The target is a putative gamma-glutamylcyclotransferase from bacteria.

Target sequence: MRPQQGGPMHLFAYGTLMCAEIMQQVAGCLPAQGPATLAGFRRCRLRGEEYPAIVGQPDAVVQGVVYFEVSAAAWQRLDRFEGEMYERRAVQVNGPDGRSLAADTYVIRPAFAPLLLPAEWSYAEFLHTGRQRFAAGYAGFAALKTGQEAER

Starting design, a nanobody: QVQLVETGGGLVQAGGSLRLSCAASGRTSGIYTMAWFRQAPGTEREFVALILRRGGTLYADSVKGRFVISRDNDKNMAYLQMNSLKSEDTAIYYCGAVEGGPGQVGLESSNYIYWGQGTQVTVSS

Backbone model:
């Protein structure tokens, strides 16, 4: 007997979700992970924001992480966190062992493209200076909570 | 929780200007996106402009270059400066708001949780 393999999809994270603490808060778990790259996209800053977006660019590559086998419950939380600005898109990434694998990632919807800046978003800069501002001012964490608590 | 009140509507001649204000009160610290929509008789509520907490803006094509959205986070205010007004701009203008981050933004009225009662703008030719 061969069950239909519709196993949990992998997530390619290229922005704030590359931070394991943020991923755990958002998804409610921390899946196994490894480094990955996504060709054909460029990672851009967003006007006035600490988080990035990616857009198609044939000669560009994005370095990020892949989270393996993300659960259905985690996907629901991720979709709520990412909201209407992004859409999930199936992509092929180069995984930790150098092999191509299928993953979903969050790509900015075209209607929101005017928020993009030409400057590339830096994960290292985010870790140094932007993370505290993101955690303090980003109400997306509050949207994930049940009950009475909220984070600013 | 959050209450929004629009002011600044009125009657104006074509080519003129108006500035709308939206005052937010209550638990405003979670509001990330503020937006203006408008509704003319017999139509659905139409997106006009939005502004993110940190200043990112988007405009409908019909108002780009004529309208400017801004906000003052210290006063919990959003503003819509409307220049070069046309008769087609005649509508009730609504301020909308939503809590959250990047996913809590949109170009449809259903993306917004809090609404004001609206302010009438009438552009006479």
């Amino acid at each position: 007997m061969r069950p239909q393999q519709g196993g949990p999809m992998h997530l390619f994270a290229y922005g704030t979700l590359m931070c394991a603490e943020i991923m755990q808060q958002v998804a409610g778990c921390l899946p196994a992970q490894g480094p990955a790259t996504l060709a054909g996209f460029r990672r851009c800053r967003l006007r006035g924001e600490e988080y990035p977006a990616i857009v198609g660019q044939p000669d560009a590559v994005v370095q990020g992480v892949v989270y393996f086998e993300v659960s259905a419950a985690a996907w629901q939380r991720l979709d709520r966190f990412e909201g209407e600005m992004y859409e999930r898109r199936a992509v092929q990434v180069n995984g930790p062992d150098g092999r191509s694998l299928a993953a979903d990632t969050y790509v900015i919807r075209p209607a929101f493209a005017p928020l993009l800046l030409p400057a590339e978003w830096s994960y290292a800069e985010f870790l140094h200076t932007g993370r505290q501002r993101f955690a303090a001012g980003y109400a997306g964490f509050a949207a994930l909570k049940t009950g009475q608590e909220a984070e600013r | 929780q959050v209450q929004l009140v629009e002011t600044g509507g009125g009657l104006v001649q074509a080519g003129g200007s108006l500035r709308l204000s939206c005052a937010a009160s209550g638990r405003t610290s979670g509001i990330y996106t503020m937006a203006w929509f408008r509704q003319a008789p017999g139509t659905e509520r139409e997106f006009v402009a939005l502004i993110l907490r940190r200043g990112g803006t988007l405009y409908a094509d019909s108002v780009k270059g004529r309208f400017v959205i801004s906000r003052d986070n210290d006063k919990n205010m959003a503003y819509l400066q409307m220049n070069s007004l046309k008769s087609e701009d005649t509508a009730i203008y609504y301020c909308g708001a939503v809590e959250g981050g990047p996913g809590q933004v949109g170009l449809e009225s259903s993306n917004y949780i809090y609404w004001g009662q609206g302010t009438q703008v009438t552009v006479s030719s």

Every structure and every outcome described here is a computer prediction of how good the interface looks, and no experiment stands behind any of them.

The first trial makes two edits: histidine in place of Ser29, in the nanobody's first binding loop (CDR1), and isoleucine in place of Gly101, in the third (CDR3). Residues are numbered straight along each chain. Ser29 has no steady contact with the target, while Gly101 lies lightly against the target's Tyr138, Ala139 and Gly140. Computed binding goes down, and the starting design remains the best design so far. The model finds no clear placement for the variant, so its new contacts cannot be read. Isoleucine's bulk may be hard to fit where a bare glycine sat so close to the target, though the histidine could share the blame.

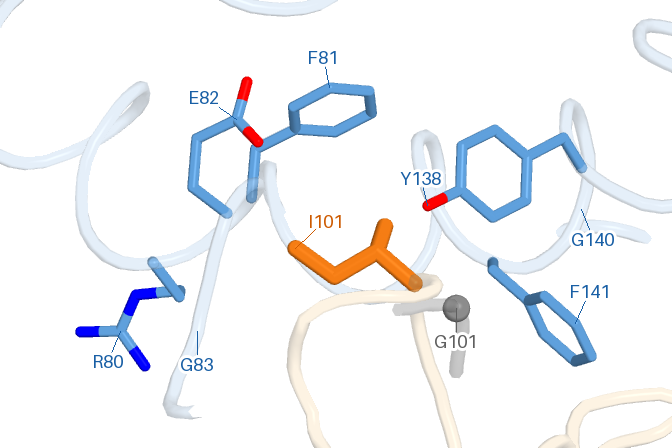
Isoleucine in place of the binder's Gly101, with the old residue in gray, the new side chain in orange and target residues, including Tyr138 and Gly140, in blue. The close-ups each come from a single predicted structure, whose polar contacts are dashed; only those that persist from model to model count as bonds in the text.

The next trial changes three binder residues: isoleucine in place of Tyr32 (CDR1), lysine in place of Arg54 and isoleucine in place of Leu58 (both in the second loop, CDR2). Tyr32 hydrogen-bonds to the target's Glu49. Arg54 rests on Gly48, forms a salt bridge with Glu50 and hydrogen-bonds to the backbone of Arg133, whose like charge is also close by. Leu58 sits on Phe112, Pro114 and Leu115. With all three edits in place, computed binding goes down, and the best design so far is unchanged. Again no reliable placement emerges. One plausible cost is at position 32, where isoleucine cannot make the hydrogen bond that tyrosine made, but the trial does not separate the three edits.

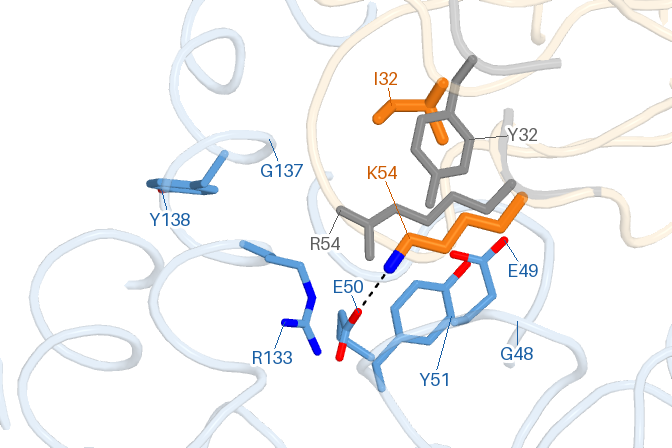
Lysine in place of Arg54 and isoleucine in place of Tyr32, shown with target residues including Glu49, Glu50 and Arg133.

Trial three pairs isoleucine in place of Leu58 with phenylalanine in place of Pro102. Pro102, in CDR3, packs against two target aromatics, Tyr51 and Tyr138. Phenylalanine is also greasy, but much larger. Computed binding goes down, so neither edit is kept. The variant's position is too uncertain to show what the new ring touches. Its size may be the difficulty, since proline filled the same space with far less bulk.

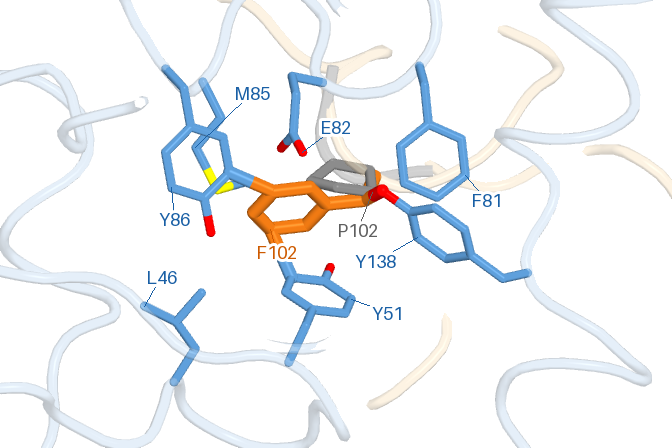
Phenylalanine in place of Pro102, near the target's Tyr51, Phe81 and Tyr138.

The fourth trial puts glutamate in place of Tyr32, lysine in place of Thr57 (CDR2) and alanine in place of Gly100 (CDR3). Tyr32 holds its hydrogen bond to Glu49, Thr57 grazes Leu115, and Gly100 grazes Ala139. Computed binding goes down sharply, and the best design so far stands. No trustworthy contacts can be read for the variant. The likeliest culprit by simple chemistry is glutamate at 32, a negative charge brought toward the target's own negative Glu49, although the other two edits may contribute.

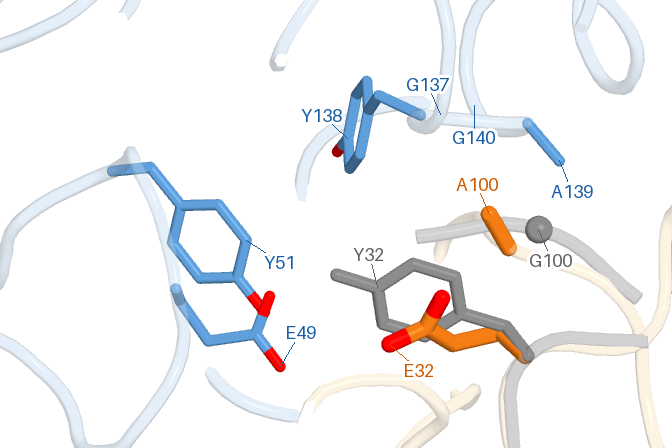
Glutamate in place of Tyr32 and alanine in place of Gly100, laid onto the earlier design's placement, with the target's Glu49, Tyr51 and Ala139 among the residues drawn.

In trial five, lysine takes the place of Ser29, tyrosine the place of Leu52 (CDR2) and arginine the place of Gly106 (CDR3). Ser29 makes no steady contact. Leu52 packs on Glu49 and Leu115, and Gly106 lightly meets Phe112. The result is a large loss: computed binding goes down sharply, and nothing is carried forward. The model gives no dependable view of the new side chains. Tyrosine and arginine are both bulkier and more polar than the residues they replace, which may suit this greasy surface poorly.

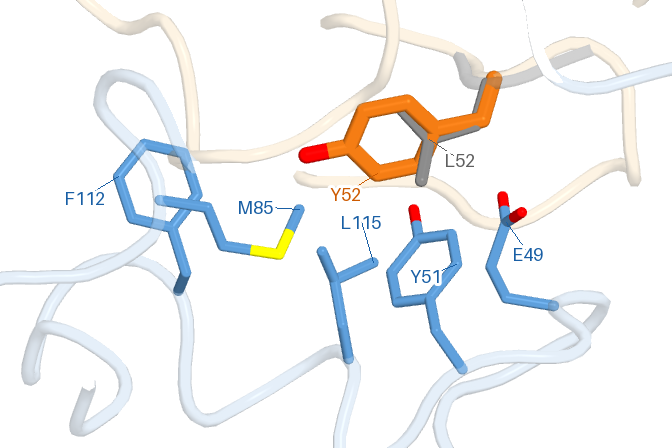
Tyrosine in place of Leu52, laid onto the earlier design's placement, with the target's Glu49, Met85 and Leu115 among the residues drawn.

Trial six makes milder substitutions: lysine in place of Arg27 (CDR1), which keeps the positive charge, and valine in place of Leu52, which keeps the greasy character. Arg27 only brushes the target's Arg152; Leu52 packs as before on Glu49 and Leu115. Even so, computed binding goes down sharply, and the best design so far does not change. The new contacts are unresolved. Valine is shorter than leucine and may fail to fill the space beside Leu115, but the lysine was changed in the same step.

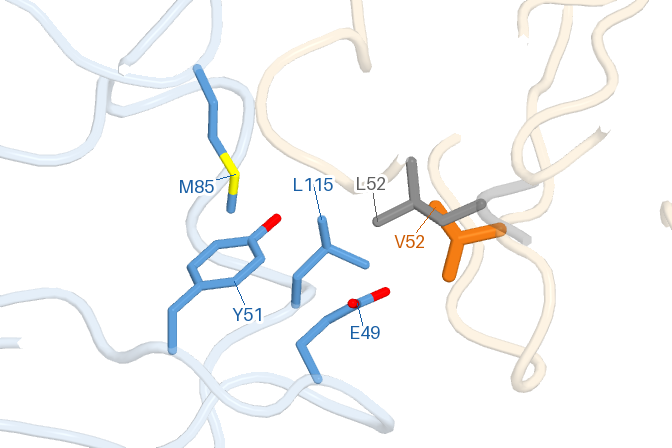
Valine in place of Leu52, beside the target's Glu49, Met85 and Leu115.

Trial seven combines glutamate in place of Gly30 (CDR1), lysine in place of Leu52 and isoleucine in place of Pro102. Gly30 has no steady contact, Leu52 packs on Glu49 and Leu115, and Pro102 packs on Tyr51 and Tyr138. Computed binding goes down sharply, and all three edits are dropped. No settled placement is available. Lysine at 52 sets a charge against greasy Leu115, a probable cost that the nearby Glu49 does not seem to repay; the share of the other edits is unknown.

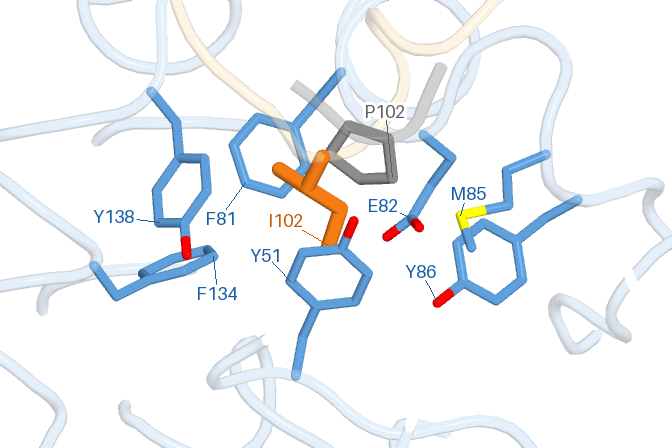
Isoleucine in place of Pro102, with the target's Tyr51, Phe81 and Tyr138 among the residues drawn.

Trial eight is a single edit, glycine in place of Asn111, near the end of CDR3. Asn111 lies lightly against the target's Glu84. Computed binding goes down, and here the loss belongs to one edit alone. The model does not place the variant clearly, but glycine has no side chain, so any polar contact that asparagine could offer Glu84 is gone.

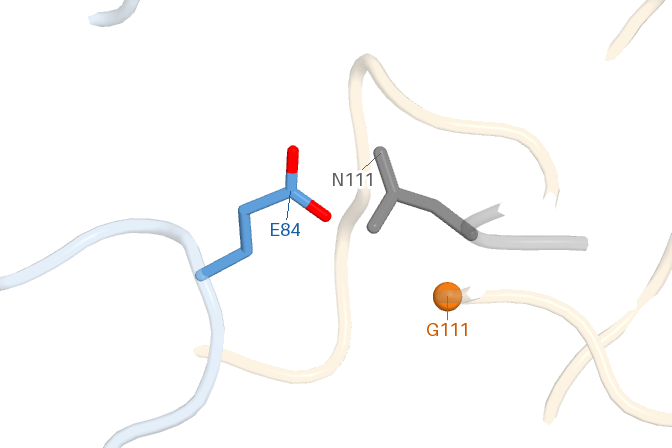
Glycine in place of Asn111, near the target's Glu84.

Trial nine is also a single edit, lysine in place of Glu108 in CDR3. Glu108 makes no steady contact with the target. Computed binding goes up, and the lysine variant becomes the best design so far. Lys108 now touches Glu84, if only lightly. The probable reason is charge: a positive side chain suits the neighborhood of a negative glutamate better than a second negative one.

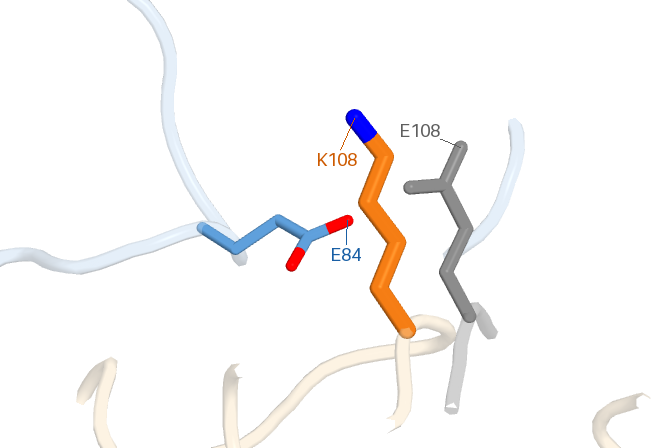
Lysine in place of Glu108, near the target's Glu84.

Trial ten builds on that design with isoleucine in place of Leu58, alanine in place of Gly103 and asparagine in place of Lys108. Leu58 packs on Phe112, Pro114 and Leu115. Gly103, in CDR3, shares a backbone-to-backbone hydrogen bond with Glu84, which Lys108 also touches. Computed binding goes down, and the design with Lys108 stays in front. This time the contacts can be read: Ile58 keeps Phe112 and Leu115 but loses Pro114, Ala103 rests on Phe81 without the backbone bond, and Asn108 hydrogen-bonds to Glu84. That new bond may not make up for the lost positive charge and the lost backbone bond.

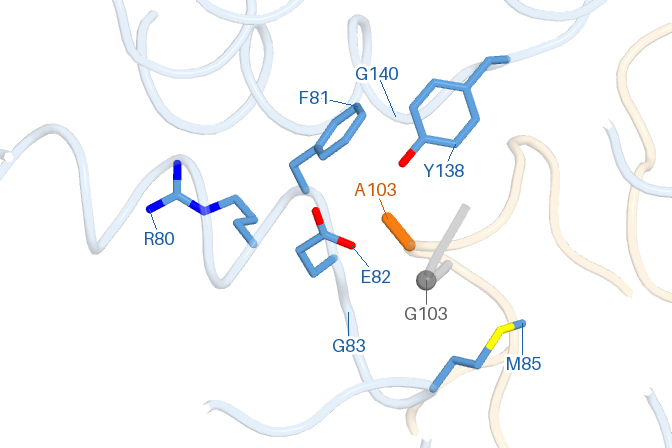
Alanine in place of Gly103, with the target's Phe81, Gly83 and Tyr138 among the residues drawn.

Trial eleven places valine at Thr57 and serine at Gly106. Thr57 grazes Leu115; Gly106 grazes Glu84 and Phe112. Computed binding goes up, and both edits join the best design so far. Val57 touches Leu115 as lightly as threonine did. Ser106 hydrogen-bonds to Glu84, and the backbone of Leu107 now does the same, while Leu52 loses its packing on Glu49. The added hydrogen bonding at Glu84 is a reasonable explanation, though the two edits were not tested apart.

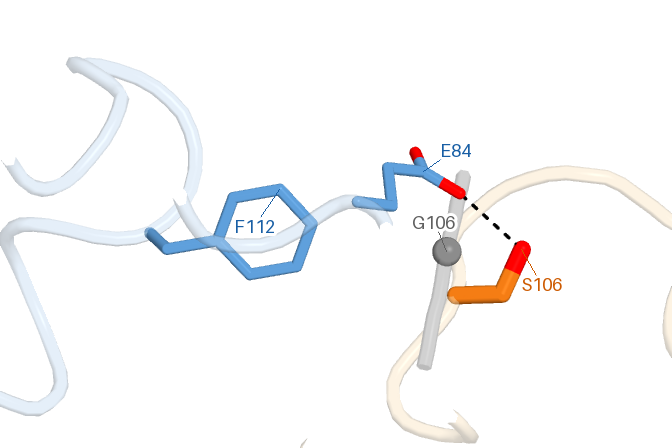
Serine in place of Gly106, near the target's Glu84 and Phe112.

Trial twelve tests isoleucine in place of Leu58 on its own. Leu58 still packs on Phe112, Pro114 and Leu115. Computed binding stays about level, and the best design so far keeps its leucine. Ile58 holds Phe112 and Leu115 but not Pro114. Elsewhere, Gln104 gains packing on Ala139, Tyr32 loses a hydrogen bond to Tyr51, and Pro102 loses contact with Phe134. The two side chains are equally greasy and equal in size, which fits so small an effect.

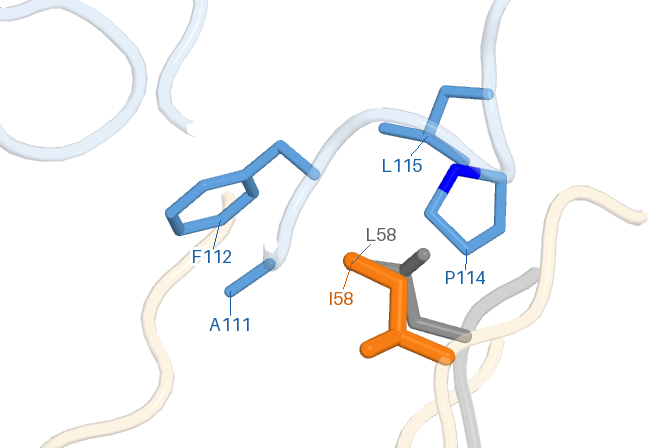
Isoleucine in place of Leu58, against the target's Phe112, Pro114 and Leu115.

Trial thirteen makes two CDR3 edits, leucine in place of Gly100 and lysine in place of Leu107. Gly100 lightly meets Tyr138 and Ala139. Leu107 hydrogen-bonds to Glu84 through its backbone and packs its side chain on Phe112. Computed binding goes down, and neither edit is kept. Lys107 retains both of those contacts, and Leu100 packs on Gly137, but the binder as a whole shifts, and Tyr32 exchanges its hydrogen bond to Tyr51 for packing on Glu49. The contacts at the edited positions do not explain the loss; leucine's added bulk at 100 may be what moves the binder.

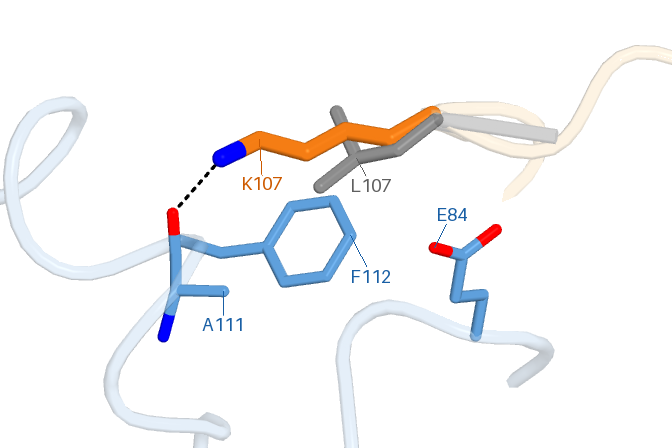
Lysine in place of Leu107, near the target's Glu84 and Phe112.

Trial fourteen adds two aromatic rings, phenylalanine in place of Leu52 and tyrosine in place of Gly101. Leu52 packs on Leu115, and Gly101 grazes Tyr138 and Ala139. Computed binding goes down sharply, leaving the best design so far as it was. Phe52 actually reaches both Met85 and Leu115, and Tyr101 packs on Phe81 and Leu144, yet Leu107 loses its place on Phe112. More contact at the edited positions is not a better interface overall; the extra bulk perhaps disturbs packing that already worked.

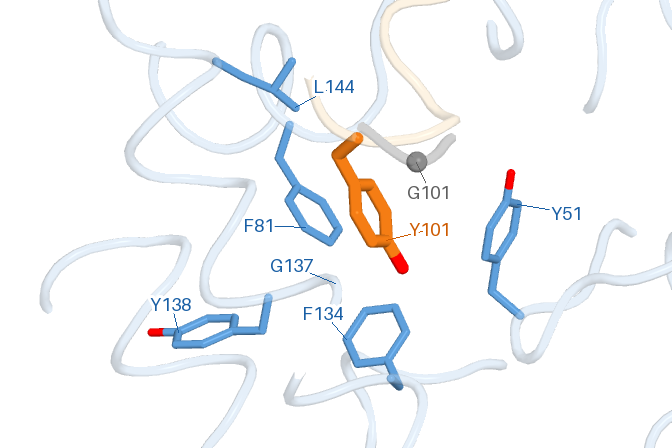
Tyrosine in place of Gly101, with the target's Phe81, Tyr138 and Leu144 among the residues drawn.

Trial fifteen brings valine in place of Thr33 (CDR1), isoleucine in place of Leu58 and valine in place of Pro102. Thr33 has no steady contact. Leu58 packs on Phe112, Pro114 and Leu115, and Pro102 on Tyr51, Phe134 and Tyr138. Computed binding goes up sharply, and all three edits are taken up. Val33 still touches nothing steadily, and Ile58 keeps Phe112 and Leu115. Val102 packs on Tyr51 and Phe81, and Gly103 gains a backbone-to-backbone hydrogen bond with Phe81. A compact, greasy valine beside these aromatics may help, but since isoleucine at 58 did little alone, the gain could come from either valine or from the combination.

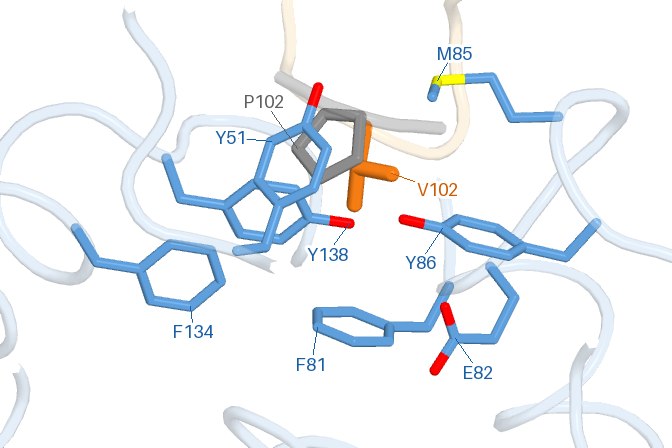
Valine in place of Pro102, with the target's Tyr51, Phe81 and Tyr138 among the residues drawn.

This last variant is the best design overall, with computed binding far above that of the starting design.

Final design: QVQLVETGGGLVQAGGSLRLSCAASGRTSGIYVMAWFRQAPGTEREFVALILRRGGVIYADSVKGRFVISRDNDKNMAYLQMNSLKSEDTAIYYCGAVEGGVGQVSLKSSNYIYWGQGTQVTVSS

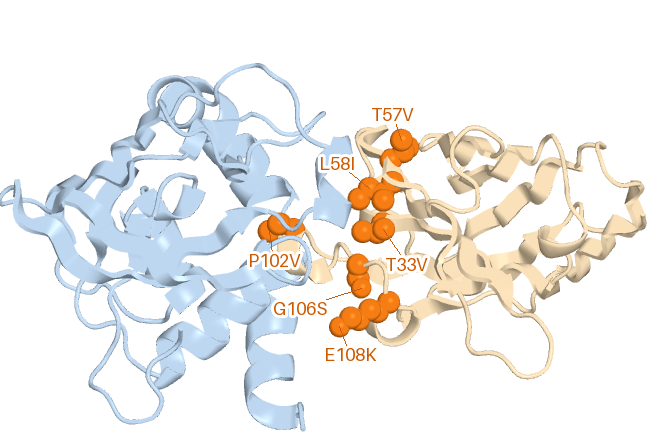
The whole final complex, with the target in pale blue, the binder in pale orange and the side chains that differ from the starting design as orange spheres.

What does this target want from a binder? The predictions favor a CDR3 that surrounds Glu84 with positive or hydrogen-bonding groups: Ser106, Lys108, Asn111 and the backbone of Leu107 all meet it in the final design. The support is firmest for lysine over glutamate at 108 and for asparagine over glycine at 111, each tested alone.

Around Phe112, Leu115 and Met85 the surface calls for greasy side chains, supplied by Leu52, Ile58, Val105 and Leu107. Position 58 accepts leucine or isoleucine. Position 52 appears to want leucine itself, since tyrosine, valine, lysine and phenylalanine all came with sharp losses, though always alongside other edits. Position 102, facing Tyr51 and Phe81, holds valine in the best design; phenylalanine and isoleucine appeared there only in losing combinations, so its exact preference is unsettled.

Tyr32, which hydrogen-bonds to Glu49 and Tyr51, and Arg54, which rests on Gly48, are best left alone on present evidence. So are the glycines at 100, 101 and 103, where every larger residue tried was part of a loss. The things to avoid, then, are negative charge near Glu49 or Glu84, charge against the greasy patch, and bulk where the CDR3 glycines run close to the target.